# Shaping an antibody against a thioesterase domain-containing protein

The target is a thioesterase domain-containing protein, and the binder is an antibody Fv. Every structure and outcome here is a prediction, with no measured affinity behind it.

Target sequence: MSEPLSEPGPLNQVAQDLGISRTSWGGGKASYALTVTKSHCNKGGVAFGGIHTVLLDMALGGSLVSTLTKSQWCATTSLTTSFISPAYVDETITAYGEVVKRGRNVAHLKGEIRTESGRVVATATGTWAIWEHKPASMG

Starting design: VH: QVQLLQSGAELVRPGSSVKISCKASGYTFTDRQFHWVKQRPGQGLEWIGQIDTGRGTTHYNGNFRDKATLTADKSSSTAYMHLSSLTSEDSAVYFCARGKNNSPDLRYWGQGTLVTVSA VL: DIQMTQSPASLSVSVGETVTITCRASENLFGVLIWYQQKQGKSPQLLVYAATNLKDGVPSRFSGSGSGTQYSLKINSLQSEDFGSYYCQHFVGLKGTFGAGTKLEIK

The two are predicted to dock like this:
Amino acid sequence: MSEPLSEPGPLNQVAQDLGISRTSWGGGKASYALTVTKSHCNKGGVAFGGIHTVLLDMALGGSLVSTLTKSQWCATTSLTTSFISPAYVDETITAYGEVVKRGRNVAHLKGEIRTESGRVVATATGTWAIWEHKPASMG
Amino acid sequence: QVQLLQSGAELVRPGSSVKISCKASGYTFTDRQFHWVKQRPGQGLEWIGQIDTGRGTTHYNGNFRDKATLTADKSSSTAYMHLSSLTSEDSAVYFCARGKNNSPDLRYWGQGTLVTVSA
Amino acid sequence: DIQMTQSPASLSVSVGETVTITCRASENLFGVLIWYQQKQGKSPQLLVYAATNLKDGVPSRFSGSGSGTQYSLKINSLQSEDFGSYYCQHFVGLKGTFGAGTKLEIK
């Protein structure tokens, strides 16, 4: 019915403010990266856990969006993150998201954050609602 | 139309330096990143690095960290690449390129700038 | 750094044949893989992004596939305009690396 998306939309303002870059998008997968700076860090000098959660929300959500048509919308309904190891200033971390299963109205997604060396920083699972029309509040 | 317009060909001596520019023009871009790519005659493509024109952050191929310096002028949407301590190995065509919506898939390419290092 | 091995380095083929070009990475690329075509004397042109998605306007005889460390570009029923060089690229960690390229020549 509606045309499939052939390319991602613009990065949202939160991503731009944090210095997040898209590194892959399409086919039920997406990835996003940033290089950790002091402004991303908690008082202990490592990347704040919220930074990982933003990256994972984008990677999981982006993976689902890459399977949607132009008329479909989705929103996060759950996101569970496990923080495995810290990320340090000057490390580049990448969140990888993928669709595990897409039903008619709910998708199940998974993801992880890794450093360039392959060290796992965080993992996540999540669910997203899907519907056929943009919410009125979006327009 | 969206265009990346690079500065003209350079003929330079060994040991000198050169600065190449890349200006984005045409329709509105949302991208801030410029990528630079080297291609020696008859050879493949070599990624040099990227710069975010808004934040000034850079990422380099390690092979170019001591060779190339990337800068940008965000107000004019222009990126610059400075190549130092030139040798014959630096003779190449240098491309700038950009993705769409901050995507790394490089959809827009400049015309290339030929740099010839000759005694 | 992630190493990319692209093969074959060159290939002589006739119009109408089917061609497969491969890229192997030293580490998982997680689908962060791009394919470009470059005609002699021209700038590269995007063909495939995110390993499998064809750029709008690219003929359907091109397809990308793969996951993990192994990726392929396939050209079905080769046409005369398909001769040139082909490159894979990744952007894992906000750093790019190109494969060495494949030169596709008329037999």
């Amino acid at each position: 019915m509606s045309e499939p998306l052939s390319e991602p939309g613009p990065l949202n303002q939160v991503a731009q403010d944090l210095g997040i870059s898209r590194t892959s998008w399409g086919g039920g997968k997406a990835s996003y990266a940033l290089t950790v700076t002091k402004s991303h860090c908690n008082k202990g000098g490592v990347a704040f856990g919220g930074i990982h959660t933003v990256l994972l929300d984008m990677a999981l959500g982006g993976s689902l969006v890459s399977t949607l048509t132009k008329s479909q919308w989705c929103a996060t309904t759950s996101l569970t993150t496990s923080f495995i190891s810290p990320a340090y200033v000057d490390e580049t971390i990448t969140a990888y998201g993928e669709v595990v299963k897409r039903g008619r109205n709910v998708a199940h997604l998974k993801g992880e954050i890794r450093t360039e060396s392959g060290r796992v920083v965080a993992t996540a699972t999540g669910t997203w609602a899907i519907w056929e029309h943009k919410p009125a509040s979006m327009g | 139309q969206v265009q990346l317009l690079q500065s003209g060909a350079e003929l330079v001596r060994p040991g000198s330096s050169v600065k190449i520019s890349c200006k984005a023009s045409g329709y509105t871009f949302t991208d801030r990143q410029f990528h630079w790519v080297k291609q020696r005659p008859g050879q493949g493509l070599e990624w040099i690095g990227q710069i975010d024109t808004g934040r000034g952050t850079t990422h380099y191929n390690g092979n170019f960290r001591d060779k190339a310096t990337l800068t940008a002028d965000k107000s004019s949407s222009t990126a610059y690449m400075h190549l130092s301590s030139l040798t014959s190995e630096d003779s190449a065509v240098y491309f700038c390129a950009r993705g769409k919506n901050n995507s790394p898939d490089l959809r827009y390419w400049g015309q290339g700038t030929l740099v010839t290092v000759s005694a | 750094d992630i190493q990319m091995t692209q093969s074959p380095a060159s290939l002589s083929v006739s119009v109408g044949e089917t061609v497969t070009i491969t890229c192997r990475a030293s580490e998982n690329l997680f689908g962060v893989l791009i394919w470009y075509q470059q005609k002699q004397g021209k700038s590269p042109q995007l063909l495939v992004y995110a390993a499998t998605n064809l750029k709008d306007g690219v003929p359907s005889r091109f397809s990308g596939s793969g996951s993990g460390t192994q990726y392929s570009l396939k050209i079905n029923s080769l046409q005369s305009e398909d001769f040139g060089s082909y490159y894979c690229q990744h952007f894992v960690g906000l750093k790019g690396t190109f494969g060495a390229g494949t030169k596709l020549e008329i037999k």

Numbering runs sequentially along each chain. H: and L: mark the antibody's heavy and light chains, and unprefixed residues are the target's.

The starting design lies across the target's strands and an adjoining loop. CDR-H3 runs beside E7 to L11 and meets R22 and T23, while the other heavy-chain loops reach Q16, D17, S21 and T35. The light chain covers T23 to G26, A33, L34, Y96 and R114, and also reaches S6. This is the first working design, and each variant is made from and compared with the working design of the moment.

## Variant 1

What follows from R to N at position H:107 in CDR-H3, with A to N at position L:50 in CDR-L2? Predicted binding is about unchanged, so neither replacement is kept. H:107 gives up its salt bridge with E7, and H:S103 loses its hydrogen bond to R22. Meanwhile L:N50 rests against S24 and hydrogen-bonds to the W25 backbone, which alanine only grazed. Gains and losses may cancel.

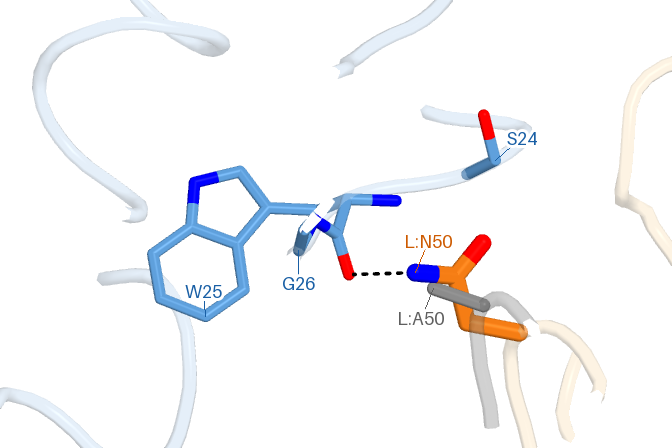
A to N at position L:50 near S24, W25 and G26, with the old side chain gray, the new one orange and target residues blue. The close-ups each come from a single predicted structure, whose polar contacts are dashed; the text follows the consensus of the predictions, so the two can differ.

## Variant 2

How about R to E at position H:55 in CDR-H2, with V to N at position L:92 in CDR-L3? This variant is far less likely to bind, by the model, and has no reliable placement. H:R55 had hydrogen-bonded to the D17 backbone and lain against G19, whereas L:V92 only brushed Y96. Glutamate cannot donate that bond and may be repelled by D17, though either replacement could be responsible.

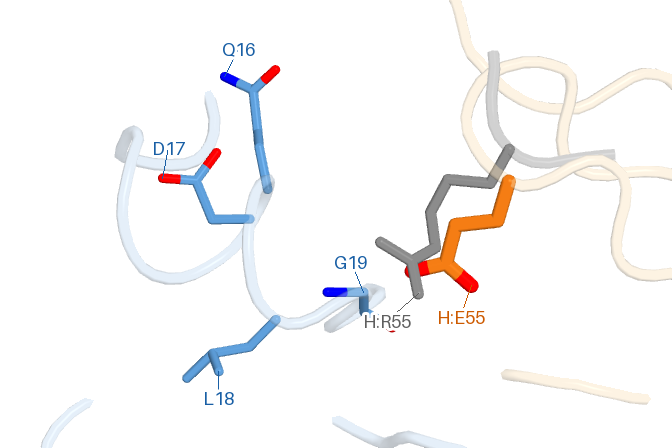
R to E at position H:55 near Q16, D17, L18 and G19, with the variant laid onto the working design's pose.

## Variant 3

What does A to L at position L:50 do alone? It is predicted to diminish binding sharply. Alanine sat lightly against S24, W25 and G26, and with leucine no dependable pose emerges. Asparagine, similar in size, was tolerated in variant 1, so the trouble may be leucine's shape or its inability to hydrogen-bond to the backbone.

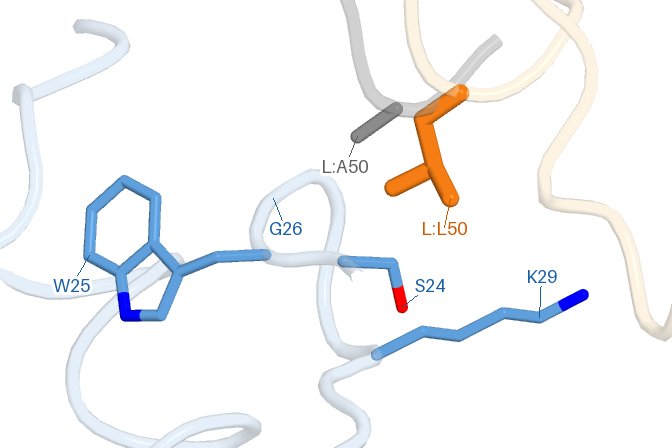
A to L at position L:50 near S24, W25, G26 and K29.

## Variant 4

Where does S to Q at position H:103 in CDR-H3 lead, paired with L to F at position L:94 in CDR-L3? The pair comes out far behind in the prediction. Serine had hydrogen-bonded to R22, and leucine had nestled against A33, L34 and T92. Both new side chains are larger, so crowding is plausible, but the pose is too uncertain to locate it.

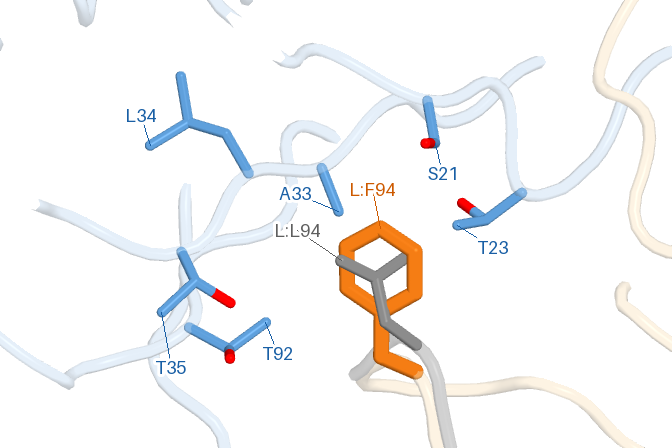
L to F at position L:94 near T23, A33, L34 and T92.

## Variant 5

What happens with N to G at position H:102 in CDR-H3 and D to Y at position L:56 in CDR-L2? Together they are predicted to boost binding, and this becomes the working design. The contacts do not explain it: glycine only skims L11 and R22 where asparagine leaned on L11, and tyrosine drops aspartate's hydrogen bond to S6. Perhaps glycine lets the loop bend more easily, but its effect is not isolated.

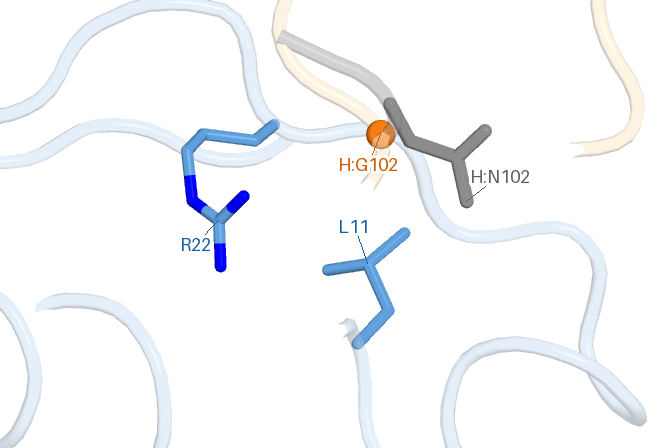
N to G at position H:102 near L11 and R22.

## Variant 6

What if CDR-H3 takes N to S at position H:101 and G to S at position H:102? The model finds this variant less likely to bind. H:S101 keeps the backbone hydrogen bond to R22 but loses asparagine's bond to the P8 backbone and its fit against G9 and P10. H:S102 gains contact with L11. Serine may be too short at H:101, though losing glycine could also matter.

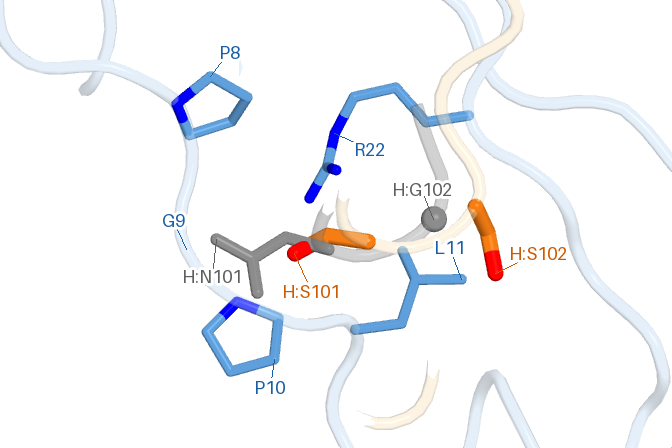
N to S at position H:101 and G to S at position H:102 near P8 to L11 and R22.

## Variant 7

What comes of Q to E at position H:33 in CDR-H1, with G to D at position H:102? The prediction stays about level, and the working design stands. Glutamate hydrogen-bonds to S21 as glutamine did. Aspartate, like glycine, only skims L11 and R22, forming no salt bridge with the arginine.

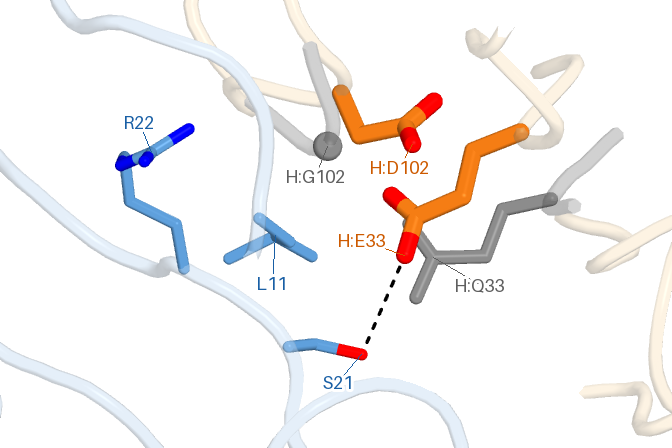
Q to E at position H:33 and G to D at position H:102 near L11, S21 and R22.

## Variant 8

How do N to L at position H:101 and G to N at position H:102 fare? They come out behind in the prediction. Leucine preserves the contact with G9 and P10 and the backbone bond to R22, and H:N102 leans on L11 again. As in variant 6, the bond to P8 disappears, suggesting that asparagine's amide matters at H:101. Both variants also remove H:G102, however.

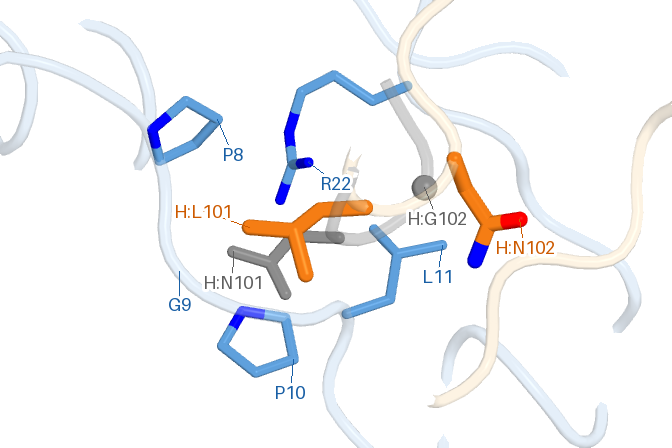
N to L at position H:101 and G to N at position H:102 near P8 to L11 and R22.

## Variant 9

What about Q to E at position H:33, this time with Y to D at position L:56? This variant is more likely to bind, by the model, and both replacements carry forward. H:E33 holds the bond to S21. L:D56 regains the hydrogen bond to S6 that tyrosine lacked, and L:N53 adds one to the G27 backbone. Restoring the S6 bond is a plausible cause, but glutamate may contribute too.

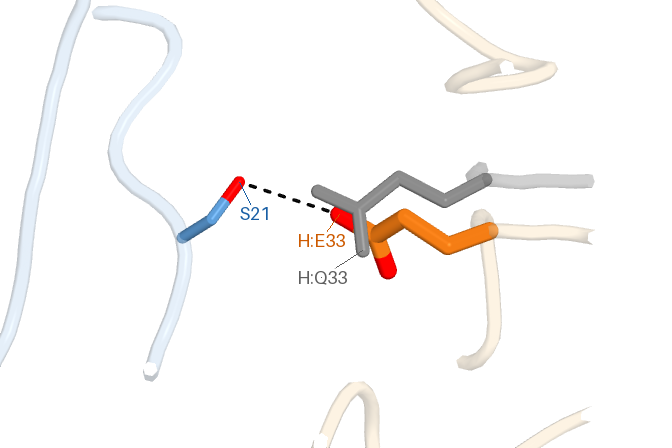
Q to E at position H:33 near S21.

## Variant 10

What is the effect of F to E at position L:30 in CDR-L1? Predicted binding falls steeply. Glutamate still lies against Y96 and R114 and even forms a salt bridge with R114. H:R55 gains a bond to T37, while L:N53 loses its bond to G27. These contacts do not account for so large a drop. An aromatic ring probably suits the flat faces of tyrosine and arginine better than a charge that must shed water.

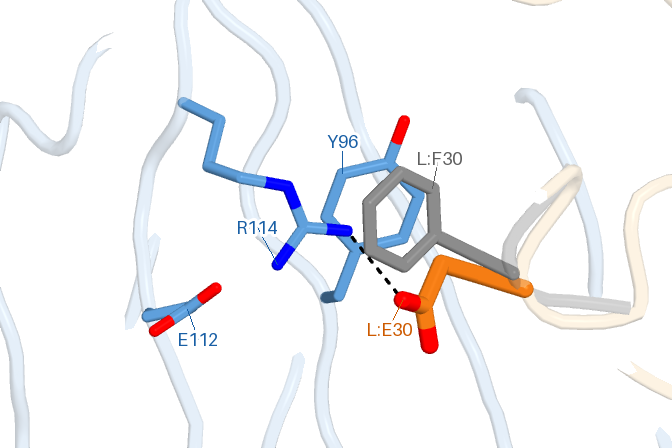
F to E at position L:30 near Y96, E112 and R114.

## Variant 11

What changes with V to G at position L:32 in CDR-L1 and K to Y at position L:95 in CDR-L3? The model sees little difference, and neither is adopted. Glycine loosens valine's contact with S24, and tyrosine stays at the fringe of E116, as lysine did. L:A50 settles against G26, while the L:N53 bond to G27 goes. Valine's contact appears dispensable in this pairing.

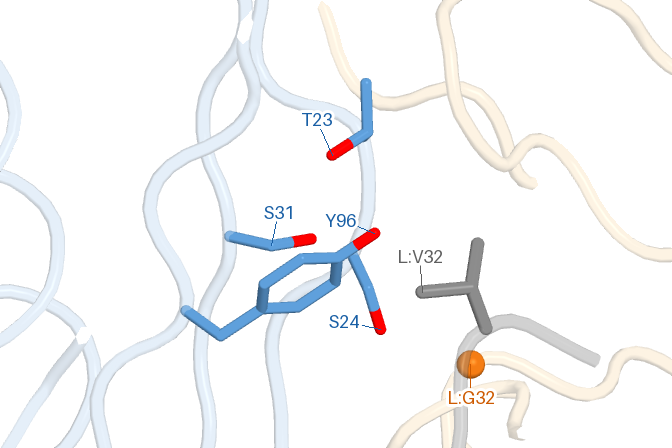
V to G at position L:32 near T23, S24, S31 and Y96.

## Variant 12

What does Y to R at position L:49, in the framework, bring? The variant comes out roughly even in the prediction and is set aside. Arginine retains tyrosine's hydrogen bond to the S6 backbone, lies against W25 and forms a salt bridge with E7. But H:K100 loses its own bridge to E7, and L:N53 its bond to G27. E7 seems merely to trade partners.

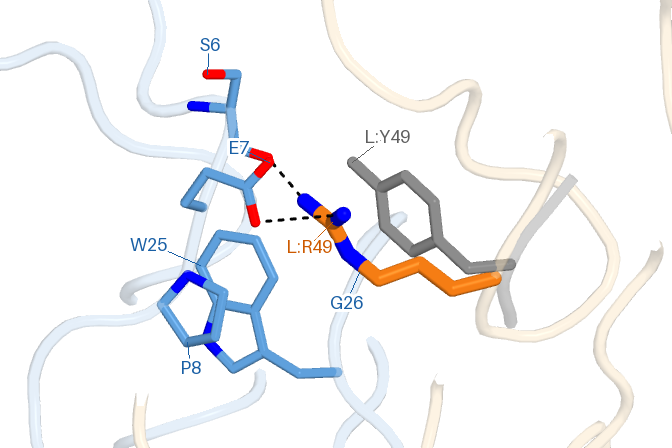
Y to R at position L:49 near S6, E7 and W25.

## Variant 13

How does A to L at position L:50 behave alongside D to Y at position L:56? The combination comes out far behind in the prediction, with no trustworthy pose. It replaces both the alanine beside S24 to G26 and the aspartate bonded to S6. Leucine is the likelier cause, since it did similar damage alone, whereas L:Y56 once belonged to the working design.

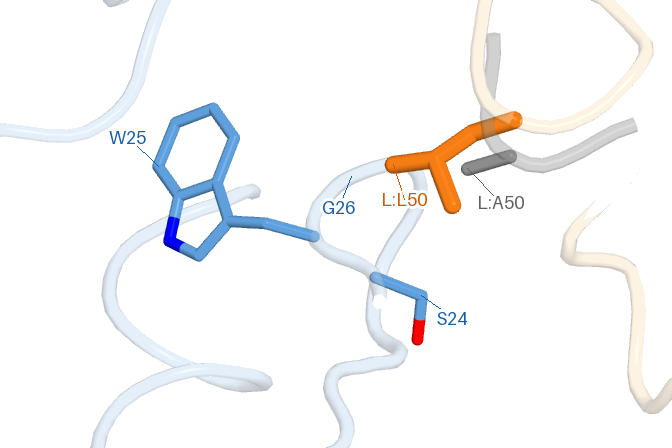
A to L at position L:50 near S24, W25 and G26.

## Variant 14

And N to V at position L:53 in CDR-L2? This replacement is predicted to boost binding and joins the working design. Valine keeps the contact with G26 but gives up asparagine's hydrogen bond to the G27 backbone, and L:A50 also closes onto G26. Glycine leaves a flat, exposed patch, which a compact nonpolar side chain may cover at less cost than an amide.

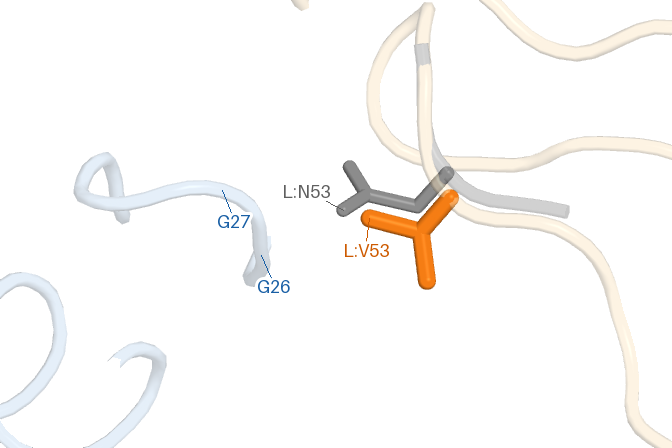
N to V at position L:53 near G26 and G27.

## Variant 15

What results from P to L at position H:104 in CDR-H3, with V to R at position L:92? The pair comes out ahead in the prediction, and both are kept. Proline rested on T23. Leucine rests on S21 instead and makes a backbone-to-backbone hydrogen bond with R22, as H:G102 now does too. Unlike proline, leucine has a backbone NH to offer a strand.

At L:92, valine only brushed Y96, while arginine lies along E116 and hydrogen-bonds to its backbone. Either replacement, or both, could supply the gain.

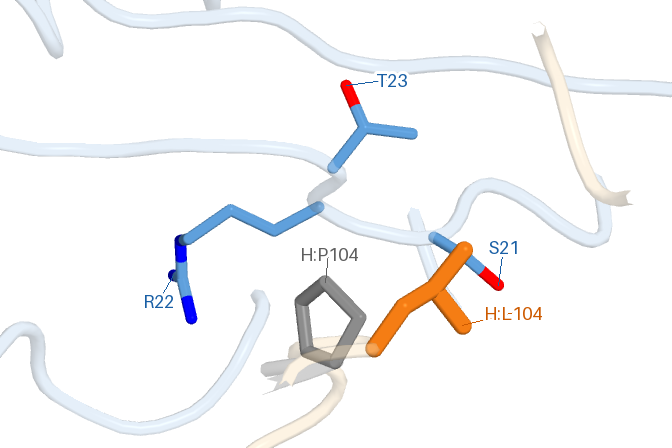
P to L at position H:104 near S21, R22 and T23.

## Variant 16

What do R to H at position H:32 in CDR-H1 and S to D at position H:103 produce? The result is less likely to bind, by the model. H:R32 had been hydrogen-bonding to the I20 backbone, but the shorter histidine finds no lasting partner. Aspartate turns serine's hydrogen bond with R22 into a salt bridge, yet H:G102 loses its bond to R22, H:L104 shifts from S21 to T23, and H:R107 releases E7. These losses may outweigh the new charge pair.

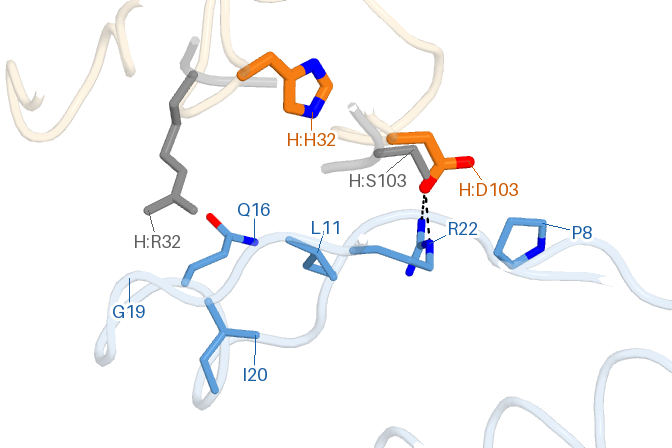
R to H at position H:32 and S to D at position H:103 near Q16, I20 and R22.

## Variant 17

What does K to R at position L:95 do? Predicted binding holds about steady, so lysine stays. Arginine forms a salt bridge with E116, which lysine hardly reached. As tyrosine also made little difference in variant 11, this position may be too peripheral to matter much.

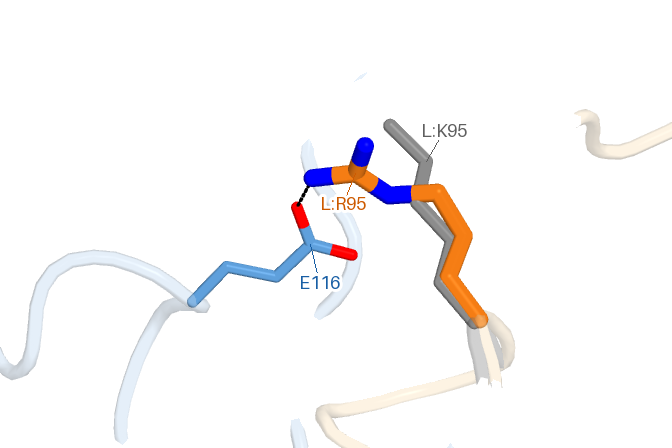
K to R at position L:95 near E116.

## What this target wants from a binder

The best design overall is variant 15, which has a confidently modelled interface and is far more likely to bind than the start, by the model. It carries H:E33, H:G102, H:L104, L:V53 and L:R92.

Final design: VH: QVQLLQSGAELVRPGSSVKISCKASGYTFTDREFHWVKQRPGQGLEWIGQIDTGRGTTHYNGNFRDKATLTADKSSSTAYMHLSSLTSEDSAVYFCARGKNGSLDLRYWGQGTLVTVSA VL: DIQMTQSPASLSVSVGETVTITCRASENLFGVLIWYQQKQGKSPQLLVYAATVLKDGVPSRFSGSGSGTQYSLKINSLQSEDFGSYYCQHFRGLKGTFGAGTKLEIK

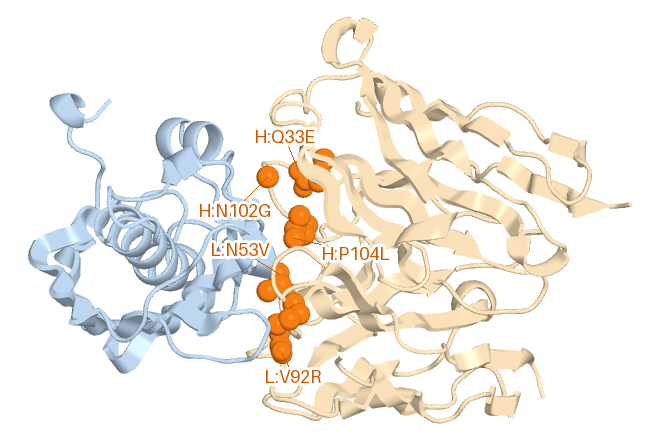
The whole final complex, with the target pale blue, the binder pale orange and side chains that differ from the start as orange spheres.

The predictions favor a CDR-H3 that pairs its backbone with R22, with asparagine at H:101 reaching P8, glycine at H:102, a small serine at H:103 and leucine at H:104. Around it, H:K100 and H:R107 meet E7, and long arginines at H:32 and H:55 reach the target's backbone. Much of this evidence comes from paired replacements, so individual credit is uncertain.

In the light chain, the clearest predicted preferences are aromatic phenylalanine at L:30 against Y96 and R114, compact valine at L:53 over G26, and no leucine at L:50. The favored design also has aspartate at L:56 for S6, arginine at L:92 for E116 and leucine at L:94 against A33, L34 and T92.

The predictions discourage glutamate at L:30 and, less certainly, reversing the charge at H:55 or enlarging H:103 and L:94. They also warn against chasing salt bridges, since new ones from L:30, L:49, L:95 and H:103 all came without a gain in predicted binding.